The target is an aminoglycoside phosphotransferase from Micromonosporaceae, possibly a single domain of it.

Target sequence: MGDLAWRHFPEAREQIADLVCTELQRAIDADRTPQPVDQFEYAVHAVGPLVRELGLVDLDRDLVRRFGLFCRDLLGYTGPDAYDVSYVLGMYVLDGLDGAPVVRAIRQVDPGLIDLVRARYPGMWVEE

Starting nanobody, numbered sequentially along the chain: EVQLVESGGGLVQAGGSLRLSCVASGIDYGLYFMAWYRQPPGNERDWVATIAPKGTYYADSVKGRFTVSRDNAKNTLYLQMNSLEPEDTATYYCWDPLRGIWGQGTLVTVSS

All structures and binding outcomes here come from computation, and none has been measured.

## Round 1

What do the binder edits Lys54Ser, Tyr57Leu and Leu98Ile do together?

Prediction: Predicted binding is reduced, so the starting design remains the running best. Originally, CDR2's Lys54 forms a salt bridge with target Asp18, Tyr57 meets target Ile28, and CDR3's Leu98 nestles among target Gly2, Asp3, Trp6 and Tyr42. The variant cannot be placed reliably, and no single edit can be blamed.

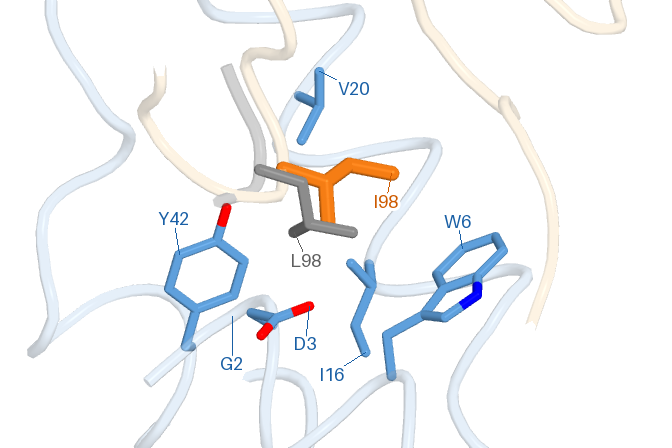
Leu98Ile, with the old side chain gray, the new one orange, and target residues including Trp6 and Tyr42 blue. Throughout, dashed lines are the polar contacts of just the one model drawn; the text goes by what most predictions agree on, which may be fewer bonds.

## Round 2

How does the binder fare with Tyr29Trp, Tyr32Leu and Lys54Leu?

Prediction: The trio reduces predicted binding and is dropped. Both CDR1 tyrosines originally lie against target Trp6, and Tyr29 hydrogen-bonds to target Asp3. Disturbing these contacts or Lys54's salt bridge may matter, but the new arrangement is too uncertain to tell.

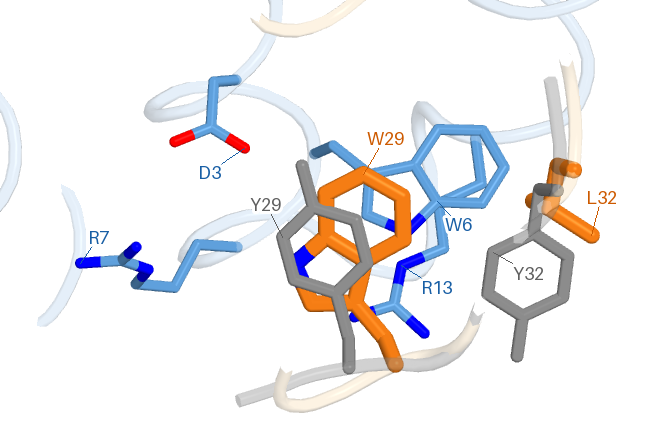
Tyr29Trp and Tyr32Leu beside target Asp3, Trp6, Arg7 and Arg13.

## Round 3

What follows from Phe33Val in CDR1?

Prediction: Predicted binding is improved, and Val33 enters the running best. Phenylalanine contacts target Trp6, Ala17 and Val20; valine keeps the latter two and exchanges Trp6 for Cys21. Binder Pro97 and Trp102 now reach target Leu24 and Pro34, respectively, although binder Asp28 loses its salt bridge to target Arg7. A smaller hydrophobic group may let the binder settle better against this helix.

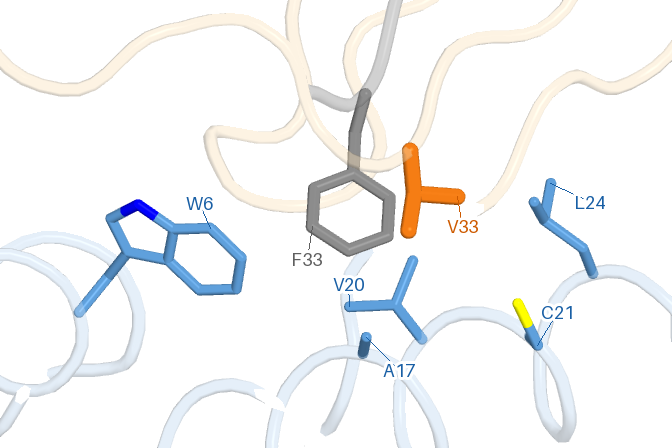
Phe33Val with target Trp6, Ala17, Val20 and Cys21.

## Round 4

What does Pro97Ile do in CDR3?

Prediction: It greatly reduces predicted binding, so proline stays. Pro97 rests against target Val20 and Leu24, while the variant has no dependable placement. Isoleucine is also nonpolar, suggesting that proline's compact shape or backbone constraint matters.

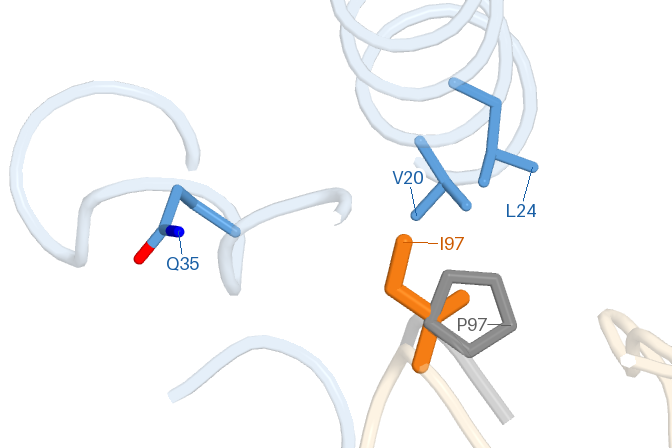
Pro97Ile near target Val20, Leu24 and Gln35.

## Round 5

How do Val33Ile, Lys54Gly and Pro97Leu compare with the running best?

Prediction: Predicted binding is reduced, and none is kept. The binder shifts: Ile33 loses target Cys21, Gly54 cannot pair with target Asp18, and Leu97 only grazes target Val20, leaving Leu24. Any of these losses could contribute.

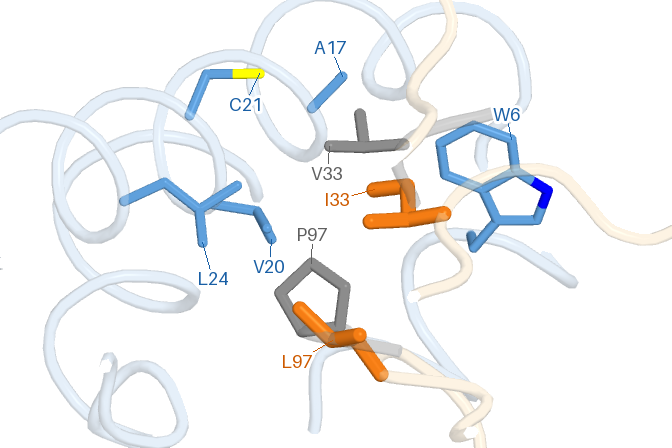
Val33Ile and Pro97Leu with target Ala17, Val20, Cys21 and Leu24.

## Round 6

What happens with Leu98Lys in CDR3?

Prediction: Predicted binding is sharply reduced, and leucine remains. Leu98 sits among target Gly2, Asp3, Trp6 and Tyr42; lysine yields no trustworthy bound structure. Burying a charge beside those aromatic rings is probably costly, even with an aspartate nearby.

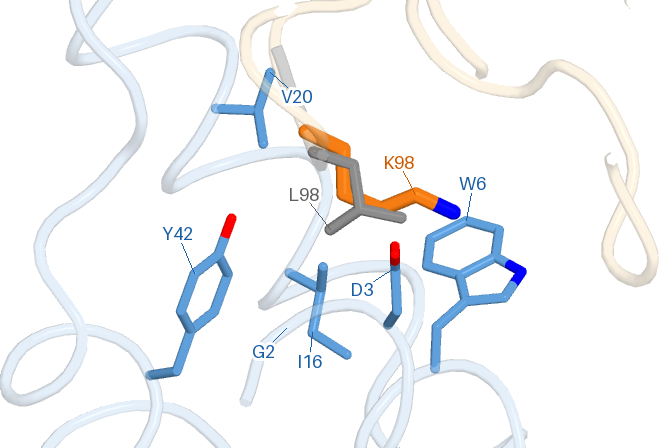
Leu98Lys amid target Asp3, Trp6, Ile16 and Tyr42.

## Round 7

Does Tyr29Ile in CDR1 make a difference?

Prediction: The edit reduces predicted binding and is discarded. Tyr29 now only brushes target Trp6 and Arg13, but isoleucine makes no lasting contact at all, and binder Pro97 loses target Leu24. The tyrosine may help position the binder indirectly.

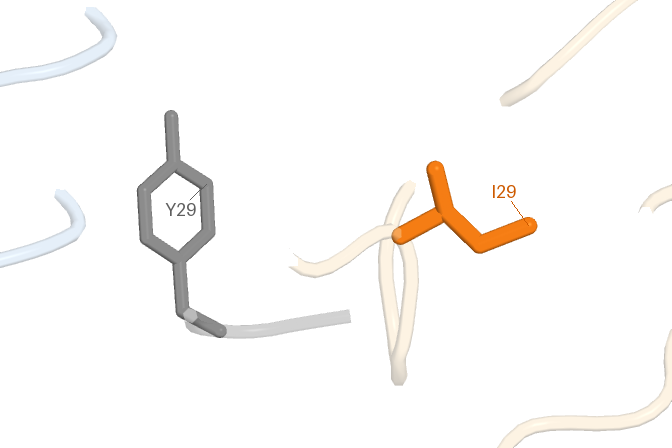
Tyr29Ile, with the old binder overlaid on the new pose and no target residue close enough to draw.

## Round 8

What is the effect of Gly55Arg in CDR2?

Prediction: Predicted binding is reduced, leaving the running best as it is. Neither residue holds a contact with the target. Binder Lys54 gains a salt bridge to target Glu14 while binder Val33 loses target Cys21, so the contacts offer no clear explanation.

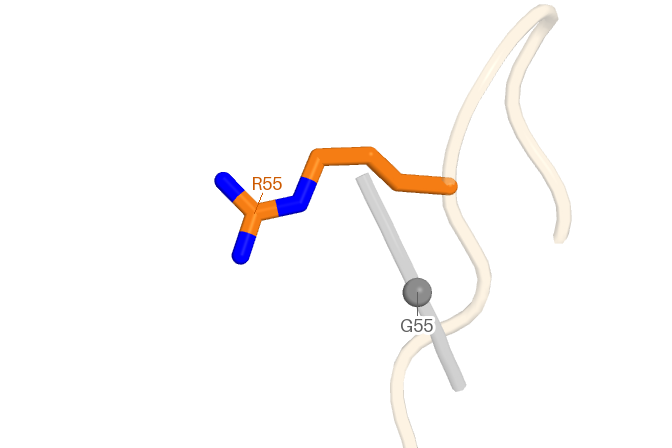
Gly55Arg, with no target residue within drawing range.

## Round 9

Where do Val33Phe, Gly55Lys and Arg99Thr lead?

Prediction: Together they greatly reduce predicted binding and are set aside. Phe33 trades target Cys21 for Trp6 again, and Lys55 finds no stable partner. In CDR3, Thr99 still touches target Asp3 but lacks arginine's salt bridge. Reversing round 3 plausibly contributes, though the effects cannot be separated.

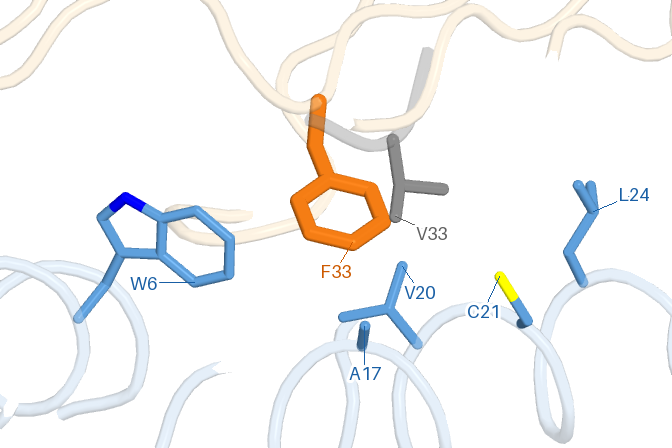
Val33Phe beside target Trp6, Ala17, Val20 and Cys21.

## Round 10

What comes of combining Gly55Arg, Arg99Ala and Gly100Arg?

Prediction: Predicted binding is improved, and all three join the running best. In CDR3, Gly100 scarcely reaches target Pro36, whereas Arg100 lies along target Pro36 and Gln39, hydrogen-bonds to the Val37 backbone and forms a salt bridge with Asp81. Ala99 touches target Asp3 without the former charge pairing, and Arg55 skims target Gln25. The binder shifts, restoring its Asp28 bridge to target Arg7. Arg100's reach and charge offer a plausible explanation, but no variant isolates it.

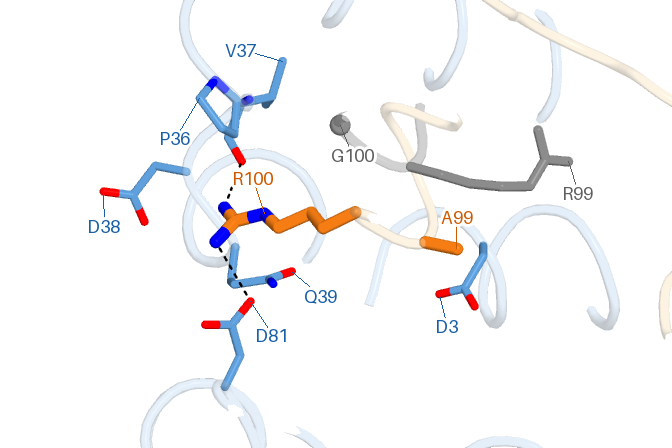
Gly100Arg and Arg99Ala with target Asp3, Pro36, Val37, Gln39 and Asp81.

## Round 11

How does Asp28Tyr in CDR1 fare?

Prediction: Predicted binding is strongly reduced, so Asp28 stays. Neutral tyrosine gives up the salt bridge to target Arg7 without finding another steady contact, and binder Tyr29 loses target Trp6. The charge pair appears to anchor CDR1 in this pose.

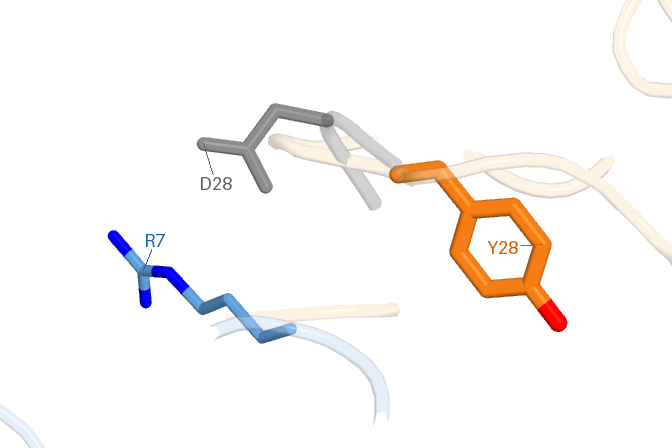
Asp28Tyr beside target Arg7.

## Round 12

What does Leu98His do to the running best?

Prediction: It reduces predicted binding by a wide margin and is rejected. Leucine's surroundings now also include target Ile16, while the histidine variant cannot be positioned with confidence. A flat, polar ring probably suits this largely hydrophobic pocket poorly.

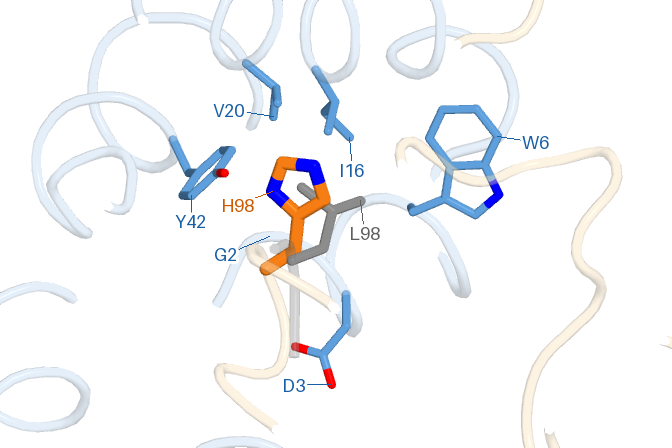
Leu98His overlaid on the earlier design's pose, with target Trp6, Ile16 and Tyr42.

## Round 13

What is the result of Leu98Arg?

Prediction: Predicted binding is greatly reduced, and Leu98 is retained. No reliable complex emerges to show what replaces leucine's pocket contacts. Taken with lysine and histidine, arginine suggests that this site disfavors polar or charged side chains.

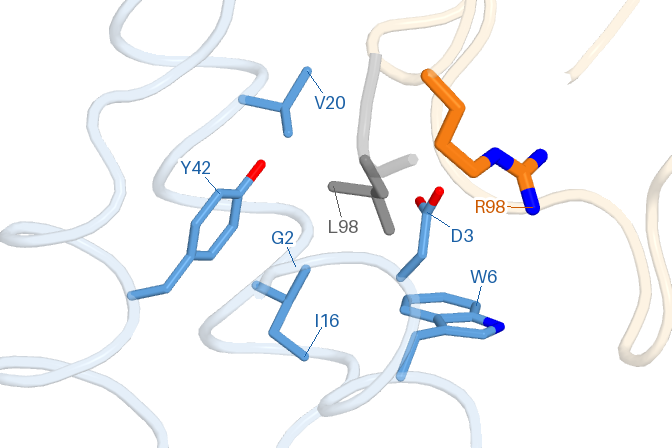
Leu98Arg among target Asp3, Trp6, Ile16 and Tyr42.

## Round 14

What changes with Ala52Val in CDR2?

Prediction: The edit improves predicted binding and becomes part of the running best. Alanine hardly reaches target Cys21, while valine sits against it, probably filling a small hydrophobic gap. Binder Tyr37 gains a hydrogen bond to the target's Pro34 backbone and binder Pro53 meets target Trp6, although some contacts with target Ala17 and Val20 disappear.

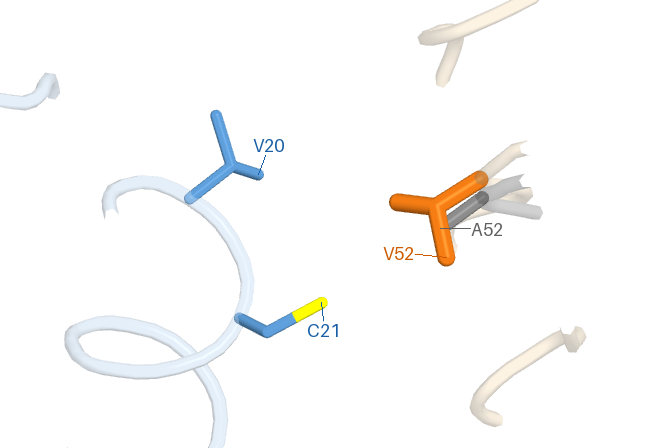
Ala52Val next to target Val20 and Cys21.

## Round 15

How do Tyr32Met, Pro53Asn and Tyr57Asn act together?

Prediction: Predicted binding is reduced, and the running best stands. Met32 preserves contact with target Trp6, but Asn53 only grazes that ring. Asn57 keeps target Leu24 and loses Cys21. Polar asparagines may cover these nonpolar surfaces less well, though neither is tested alone.

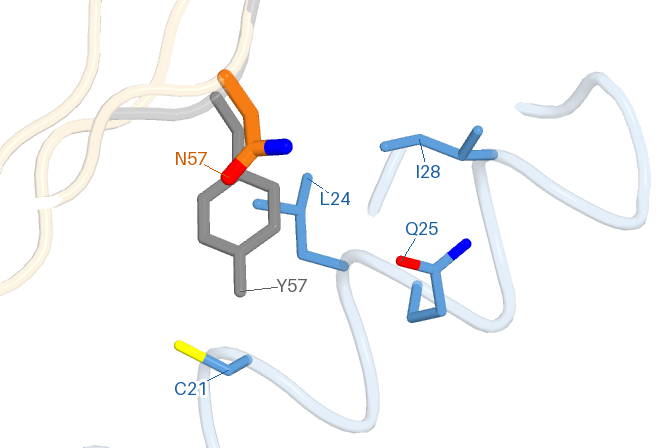
Tyr57Asn with target Cys21, Leu24, Gln25 and Ile28.

## Round 16

What about Tyr29Leu, Thr50Ile and Tyr57Phe?

Prediction: This set reduces predicted binding and is not kept. In CDR2, Ile50 retains target Leu24, and Phe57 retains target Cys21 and Leu24. Leu29, however, loses target Trp6 and Arg7, and binder Asp28's salt bridge goes too. That points tentatively to CDR1, without excluding a cost from Ile50.

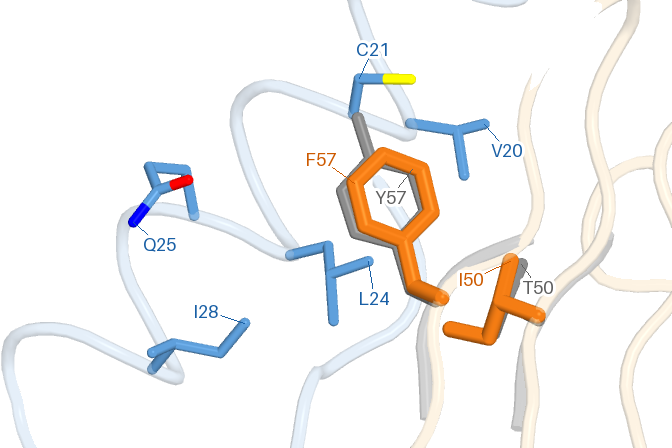
Tyr57Phe and Thr50Ile near target Val20, Cys21, Leu24 and Ile28.

## Round 17

What does Tyr57Phe do alone?

Prediction: Predicted binding is essentially unchanged, and Tyr57 stays. Either ring covers target Cys21 and Leu24, so the hydroxyl seems dispensable. Binder Tyr37's hydrogen bond and Lys54's salt bridge to target Glu14 vanish at little apparent cost.

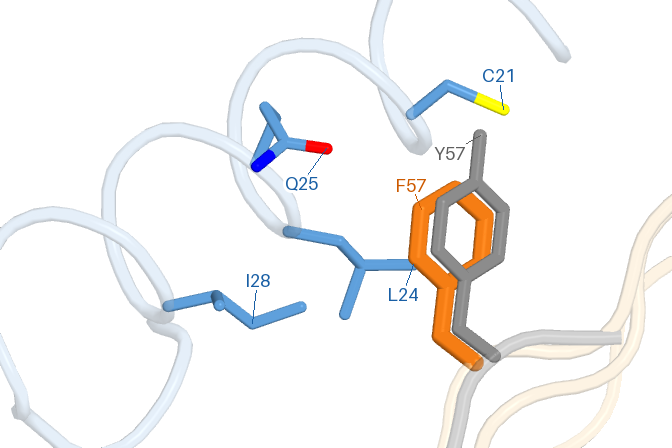
Tyr57Phe beside target Cys21, Leu24, Gln25 and Ile28.

## Round 18

How does Thr50Ser in CDR2 compare?

Prediction: It leaves predicted binding about the same, so the running best keeps Thr50. Both side chains touch target Leu24, suggesting that threonine's extra methyl group adds little.

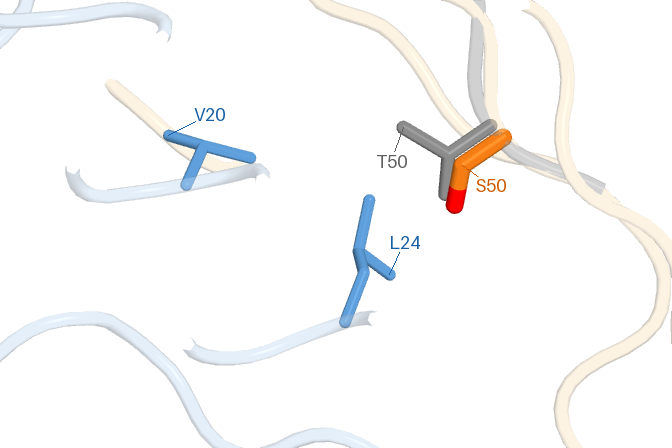
Thr50Ser with target Val20 and Leu24.

## Round 19

What results from Tyr57Trp, Pro97Phe and Arg100Asn?

Prediction: Predicted binding is reduced, and the edits are dropped. Trp57 adds target Gln25 and Ile28 to tyrosine's contacts, and Phe97 meets target Val20 where proline only brushes target Tyr42. Asn100 keeps target Pro36 but loses Gln39, the Val37 hydrogen bond and the Asp81 salt bridge. Those losses may outweigh the added packing, although replacing Pro97 could also hurt.

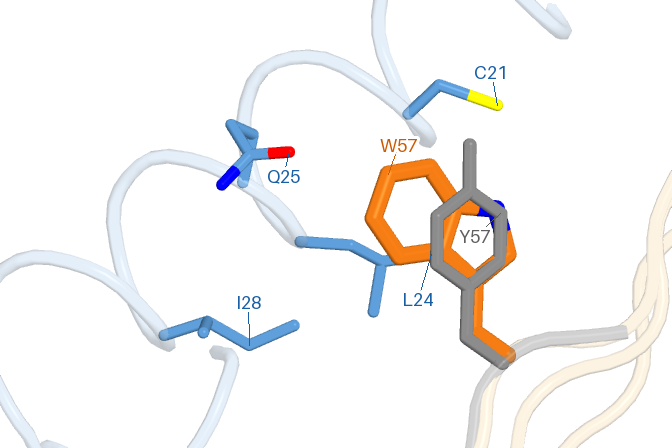
Tyr57Trp against target Cys21, Leu24, Gln25 and Ile28.

## What this target wants

The overall best is the round 14 design, carrying Phe33Val, Ala52Val, Gly55Arg, Arg99Ala and Gly100Arg. Its predicted binding is greatly improved over the start, and its interface is modelled with confidence.

Final sequence: EVQLVESGGGLVQAGGSLRLSCVASGIDYGLYVMAWYRQPPGNERDWVATIVPKRTYYADSVKGRFTVSRDNAKNTLYLQMNSLEPEDTATYYCWDPLARIWGQGTLVTVSS

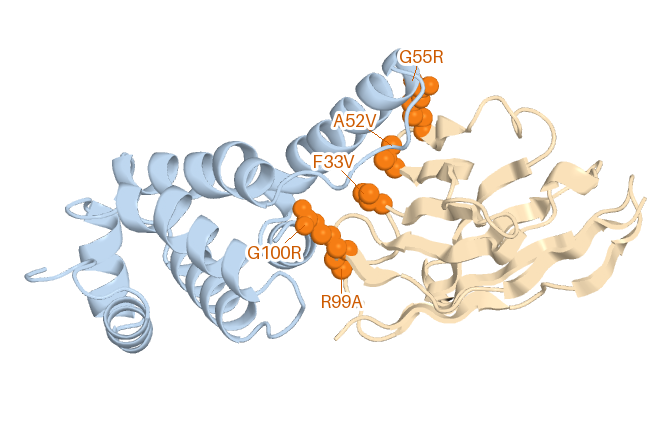
The final complex, with the target pale blue, the binder pale orange and side chains that differ from the start as orange spheres.

The predictions favor compact hydrophobic side chains against the target's helices: binder Leu98 in the pocket lined by target Trp6, Ile16 and Tyr42, and binder Val33 and Val52 against target Val20 and Cys21. They also favor binder Tyr29 beside target Trp6, and an aromatic ring at binder position 57 over target Cys21 and Leu24. Tyrosine or phenylalanine serves there, as does threonine or serine at position 50.

Around this core, the favored design pairs binder Asp28 with target Arg7 and binder Arg100 with target Asp81. Binder Arg55 and Ala99 have no demonstrated benefit of their own, and Arg55 alone reduces predicted binding. The predictions argue against polar or charged residues at binder position 98, phenylalanine at 33, aliphatic replacements for Tyr29, and giving up Pro97 or the charge of Asp28.